The target is a MoaD/ThiS family protein from a Thermoprotei archaeon. Its binding site is a largely hydrophobic patch of β-sheet, bordered by loops and helices that carry polar and charged residues.

Target sequence: MKVNVYFYGVLKKFAGYSHIEVEVEENTSIKKLVRAVIKKINKADFAERFYDRNRDFVKPDIVVLINDKDINLLEGEKTIIKEGNKIVFIPSIHGG

Starting minibinder (64 residues): MSDVELAEELLAIILKHPDELSDEEVEEMVSIYREIREKGKPSKEDRKAVKRFIKRFSSAKGLN

This is the structural model for those sequences.
Amino acid sequence: MKVNVYFYGVLKKFAGYSHIEVEVEENTSIKKLVRAVIKKINKADFAERFYDRNRDFVKPDIVVLINDKDINLLEGEKTIIKEGNKIVFIPSIHGG
Amino acid sequence: MSDVELAEELLAIILKHPDELSDEEVEEMVSIYREIREKGKPSKEDRKAVKRFIKRFSSAKGLN
Repeated sequence: MKVNVYFYGVLKKFAGYSHIEVEVEENTSIKKLVRAVIKKINKADFAERFYDRNRDFVKPDIVVLINDKDINLLEGEKTIIKEGNKIVFIPSIHGG
Repeated sequence: MSDVELAEELLAIILKHPDELSDEEVEEMVSIYREIREKGKPSKEDRKAVKRFIKRFSSAKGLN
């Protein structure tokens, strides 16, 4: 299935795109999508800004939205995404 | 408007107006969003900043 991923703020510069389309398996969690995004972008400086190895997820200062809703109001990193979902990653200036 | 509603409106504006905001401005507003999410309310200065930010875009509702 295909999902649309949008980067805001400084993440646009590190990714080299404001938007990408990512293909993943059915019933993929947002956690697994994050791994797929890192693999698709395939840039060390992007992964360094975006990914927290200790959490195996995004840095704590990055807000994650699925169809404009914060995953903290859903099932967090275990939230299952659906085809055509809009995924948004927005960084902040505070590490948390 | 409640603090939760301020946070929701803040995100809505960021998502709707990506080309009208600098990266720094987006990141600053999202930092306040996270503060509201984590602490239930912003500081006095941050509340003022959010209200000013929202007001900047409120004229677009029915004017242009």

All structures and changes in binding are computed by a model, not measured. On the binder's first helix, I14 and L15 meet target Y8, and L15 also reaches target L65, D68 and V88. The second helix runs from a salt bridge between binder D23 and target K12, past target I90 to I93, to another between binder R37 and target D70. Each trial changes the reference, meaning the best binder so far.

Trial 1, L15R+E27L+Y33H, is far inferior to the starting design by the score. The model cannot place this variant reliably, so its contacts are unknown. The changes put a charge at a mostly hydrophobic contact and replace hydrogen-bond partners of target V10 and D70, any of which could matter.

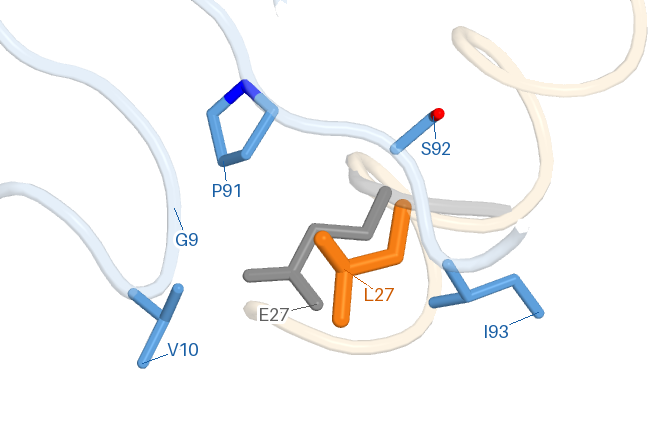
E27L, laid onto the earlier pose near target V10 and P91 to I93, with the old side chain gray, the new one orange and target residues blue. Only one of the repeated predictions is pictured each time, with dashes for its possible hydrogen bonds; some don't hold up in repeat predictions, and the text doesn't count them.

In trial 2, E27L+E28W+S31Q, predicted affinity decreases sharply. Binder E27 hydrogen-bonds to the backbone of target V10, which a leucine side chain cannot do, and L27 lies against target S92 to H94. Binder W28 finds no stable partner, Q31 loses the serine's hydrogen bond to the target I93 backbone, and the salt bridge to target K12 disappears.

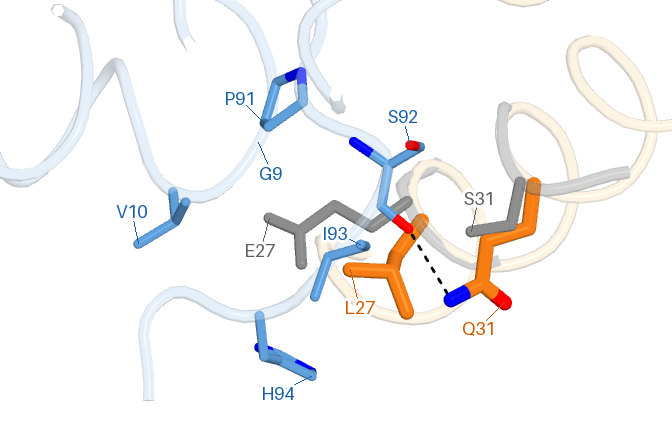
E27L+S31Q beside target V10, S92, I93 and H94.

Trial 3, D23L+Y33R, is expected to hurt greatly. No dependable pose emerges. Leucine cannot keep the salt bridge to target K12, and arginine removes the ring that rests on target V63, so either change may be responsible.

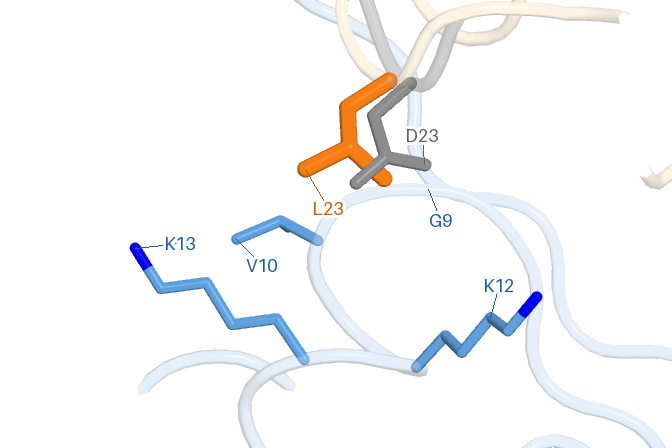
D23L with target G9, V10, K12 and K13.

With L15I+E27R in trial 4, the modelled interaction gets much weaker. Binder I15 keeps target L65 and D68 but loses Y8 and V88, perhaps because it branches closer to the backbone. Binder R27 touches only target I93, giving up the glutamate's hydrogen bond and broad packing.

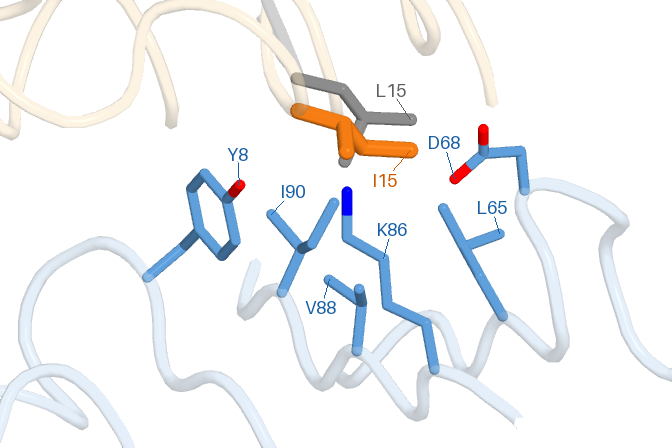
L15I among target Y8, L65, D68 and V88.

Trial 5, D23E+S31T+R34Y, has a strongly negative predicted effect. The longer binder E23 pairs with target K13 in place of K12, while T31 preserves the hydrogen bond to target I93. Binder Y34 only grazes target P60, losing the arginine's hydrogen bonds to P60 and S92 and its packing against D61 and V63.

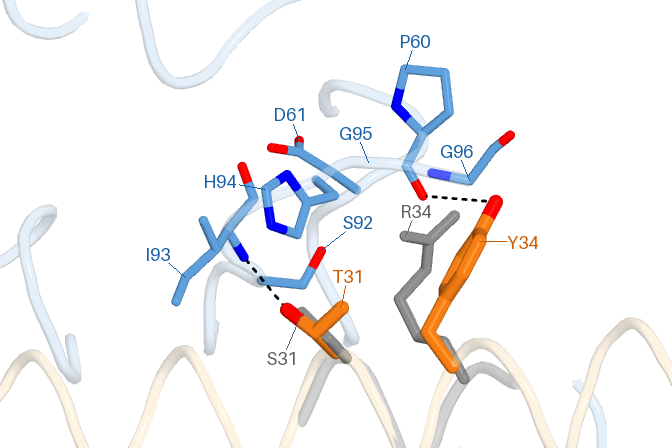
S31T+R34Y near target P60, D61, S92 and I93.

Trial 6, L15K+V26T+R34Q, greatly decreases predicted affinity. Binder K15 trades the leucine's packing for a salt bridge to target D68. Binder T26, like the valine, makes only marginal contact, and Q34 reproduces the arginine's contacts. Lost packing at position 15 is thus a plausible cause, though it is not isolated.

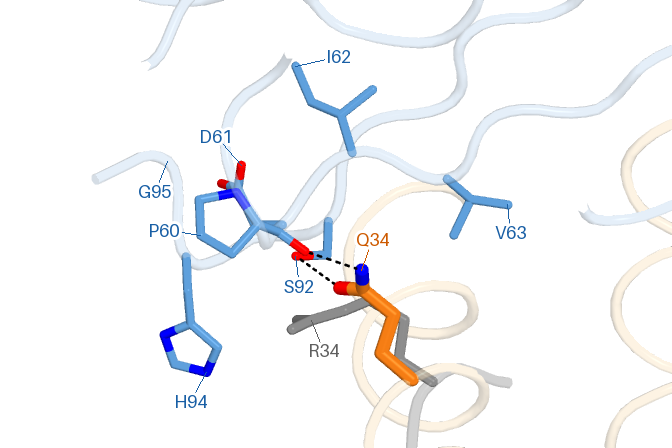
R34Q with target P60, D61, V63 and S92.

In trial 7, L11Y+E28F is far inferior by the score. The complex cannot be modelled with confidence, so contacts offer no explanation. Binder L11 sits just within reach of target L65 and I90, where a tyrosine might be too bulky.

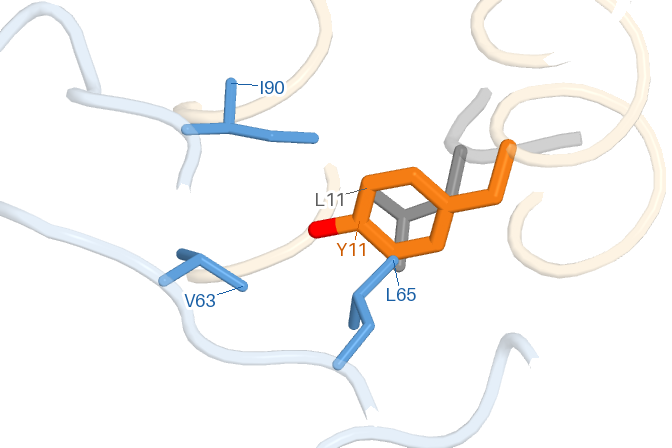
L11Y near target V63, L65 and I90.

In trial 8, V26I+R34I, predicted affinity increases. Binder I34 gives up the arginine's hydrogen bonds but still packs against target D61 and V63, suggesting that a compact hydrophobic side chain suffices here. Binder I26 stays marginal, V30 gains target P91, and L15 loses target Y8. Neither change can be credited alone, and both enter the reference.

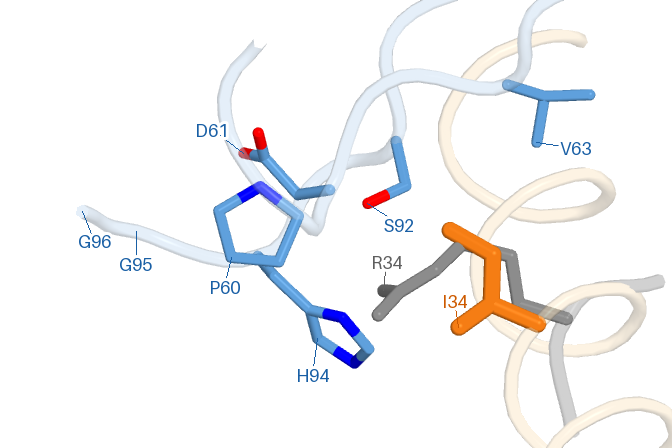
R34I beside target P60, D61, V63 and S92.

Trial 9, L15Q+D23Q+I34Y, makes the modelled interaction much weaker than that of the new reference. The variant's placement is uncertain. A polar side chain facing target L65, the missing charge opposite target K12 and a bulky ring near target V63 could each contribute.

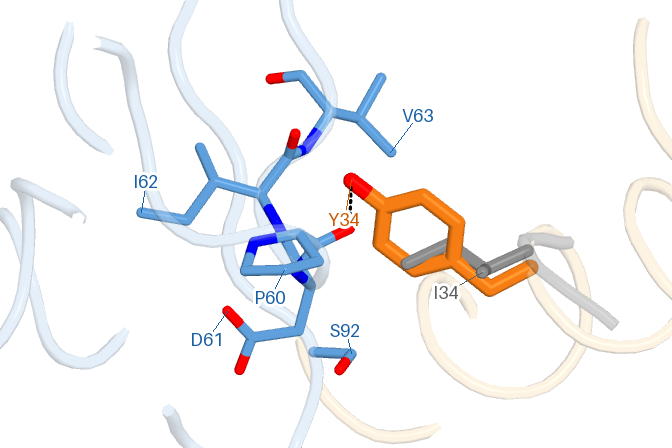
I34Y with target P60 to V63 and S92.

Trial 10, D23T+E27T+S31L, is expected to hurt substantially. Binder T23 loses the salt bridge to target K12, and the short T27 no longer reaches target V10 or P91. Binder positions 27 and 31 both lose hydrogen bonds to the target I93 backbone, and V30 leaves target V63 and P91. Added contacts with target Y8 apparently do not compensate.

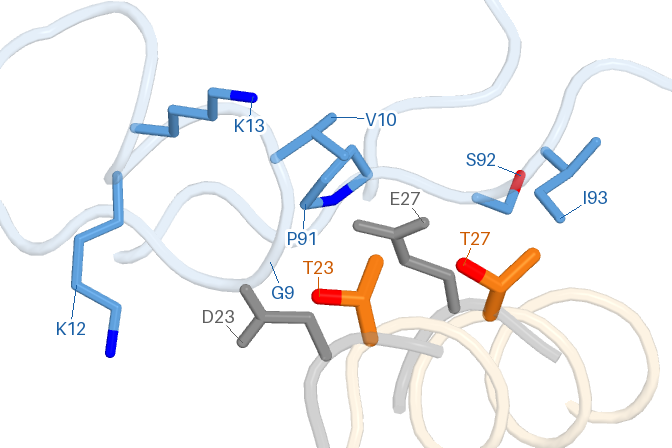
D23T+E27T near target G9, V10, K12 and I93.

For trial 11, D23N+E28L+V30A, the predicted effect is positive. Binder L28 settles against target I93, a hydrophobic match, while N23 loses the salt bridge and A30 retains only target S92. Elsewhere, binder I14, P18 and Y33 gain packing with target I90, Y8 and D70, respectively, although E27 loses its hydrogen bond to target V10. The smaller alanine may let the helices sit closer, but the changes are not tested separately. All three are carried forward.

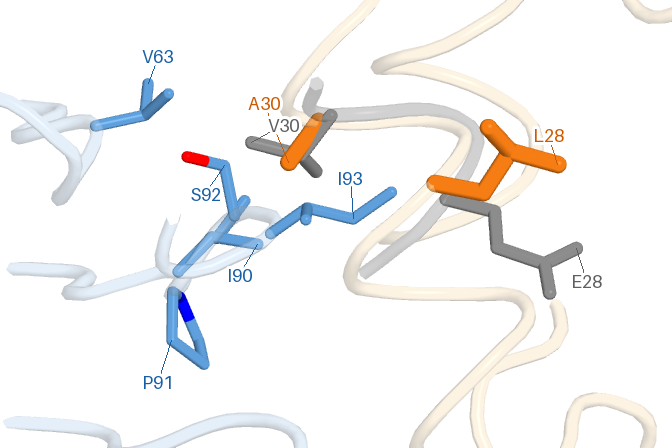
E28L+V30A with target V63 and I90 to I93.

Trial 12, I26L+R37H, is inferior by the score. Binder L26 exchanges target G9 for Y8, I90 and P91. Binder H37, shorter and mostly neutral, loses both the salt bridge to target D70 and the contact with target N72, which may outweigh the added hydrophobic packing.

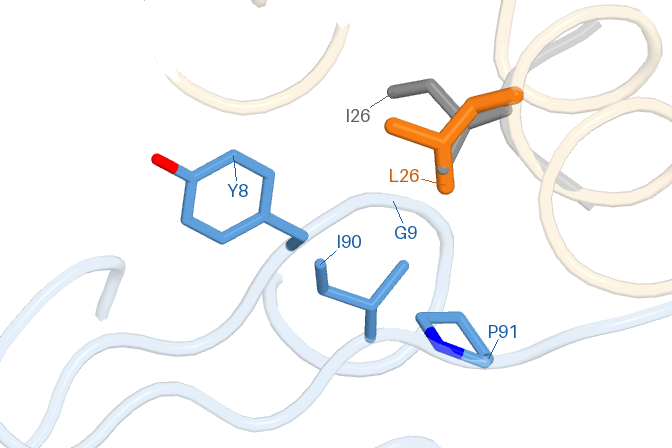
I26L among target Y8, G9, I90 and P91.

With I26P+Y33R in trial 13, predicted affinity decreases steeply. The model settles on no reliable arrangement. Proline probably distorts the binder's second helix, and arginine again replaces a tyrosine that both covers target V63 and hydrogen-bonds to target D70.

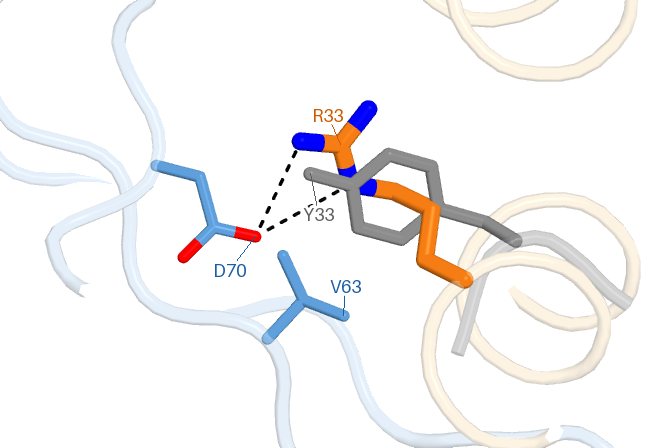
Y33R beside target V63 and D70.

In trial 14, L15Y+S31H, the modelled interaction gets stronger. Binder Y15 keeps target L65, D68 and V88, extends to N67 and K86, and makes a backbone hydrogen bond to target Y8. A ring with a polar tip seems suited to this border between hydrophobic and polar surface. Binder H31 only brushes target S92 and I93, and its separate effect is unknown. The reference takes both changes.

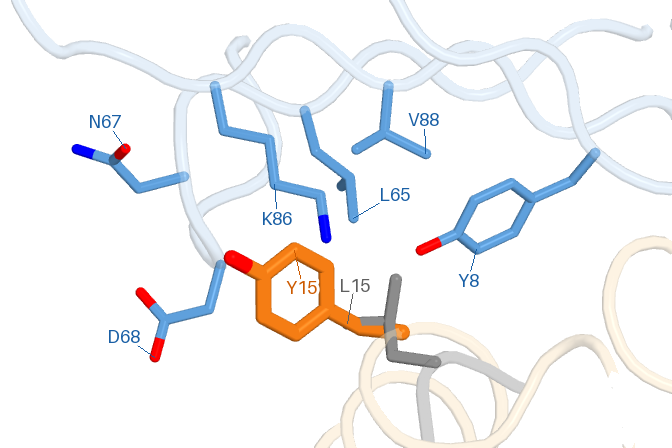
L15Y with target Y8, L65, N67, D68, K86 and V88.

Trial 15, Y15D+P18Y+H31Y, has a large negative predicted effect. Binder D15 forms a salt bridge with target K86 and a hydrogen bond to target Y8, but it loses the ring's packing and lies near the like charge of target D68. Binder Y18 meets target Y8 as the proline does, and Y31 rests on target I93, leaving the aspartate as the likeliest liability.

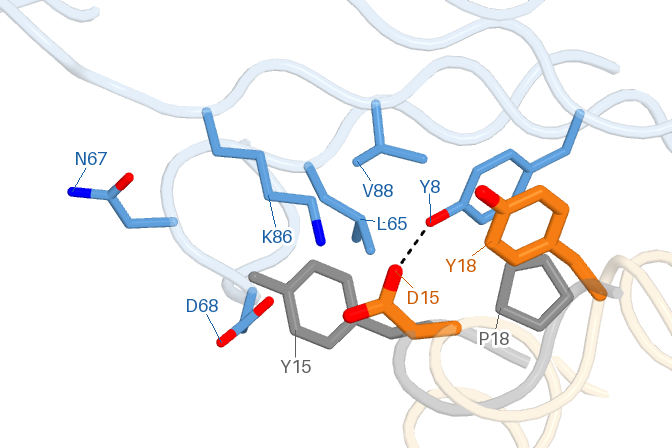
Y15D+P18Y near target Y8, L65, D68 and K86.

Trial 16, I14F+N23Y, is expected to hurt severely. Binder F14 keeps target I90 but loses Y8, while Y23 keeps target G9 and exchanges V10 for K12. Binder L11 and Y15 both leave target L65, and Y15 loses its hydrogen bond to target Y8. The added bulk may displace the first helix, despite new packing by binder I26 and E27.

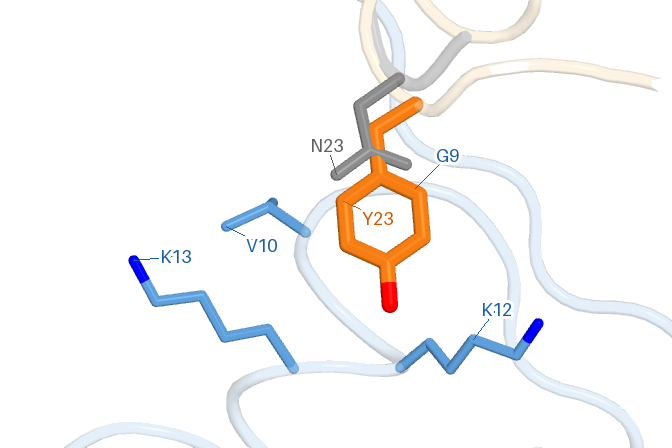
N23Y beside target G9, V10, K12 and K13.

The best design is that of trial 14, which carries L15Y+D23N+V26I+E28L+V30A+S31H+R34I. It is far superior to the start by the score, and its interface is predicted with confidence.

Final sequence: MSDVELAEELLAIIYKHPDELSNEEIELMAHIYIEIREKGKPSKEDRKAVKRFIKRFSSAKGLN

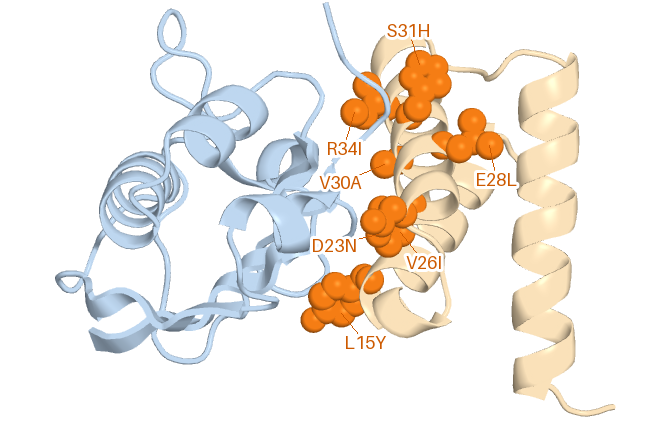
The final complex, with the target pale blue, the binder pale orange and side chains that differ from the start as orange spheres.

The predictions favor a binder that covers the target's hydrophobic strands and keeps polar contacts at their rim, although every preference is inferred from combined changes. On the first helix, they favor aliphatic L11 and I14 against target L65, Y8 and I90, and a tyrosine at 15 spanning target L65, D68, K86 and V88. On the second, they favor glutamate at 27 along target V10 and P91 to I93, leucine at 28 on target I93, a small residue at 30, and isoleucine at 34 against target D61 and V63. Binder N23 and I26 lie against target G9, while Y33 and R37 hold target D70 through a hydrogen bond and a salt bridge.

The salt bridge to target K12 and the hydrogen bonds from binder position 34 appear dispensable. The predictions disfavor designs with a charged residue, glutamine or isoleucine at binder position 15, aromatic rings at 11, 14, 23, 28 or 34, proline within the second helix, or any tested replacement of E27, Y33 or R37.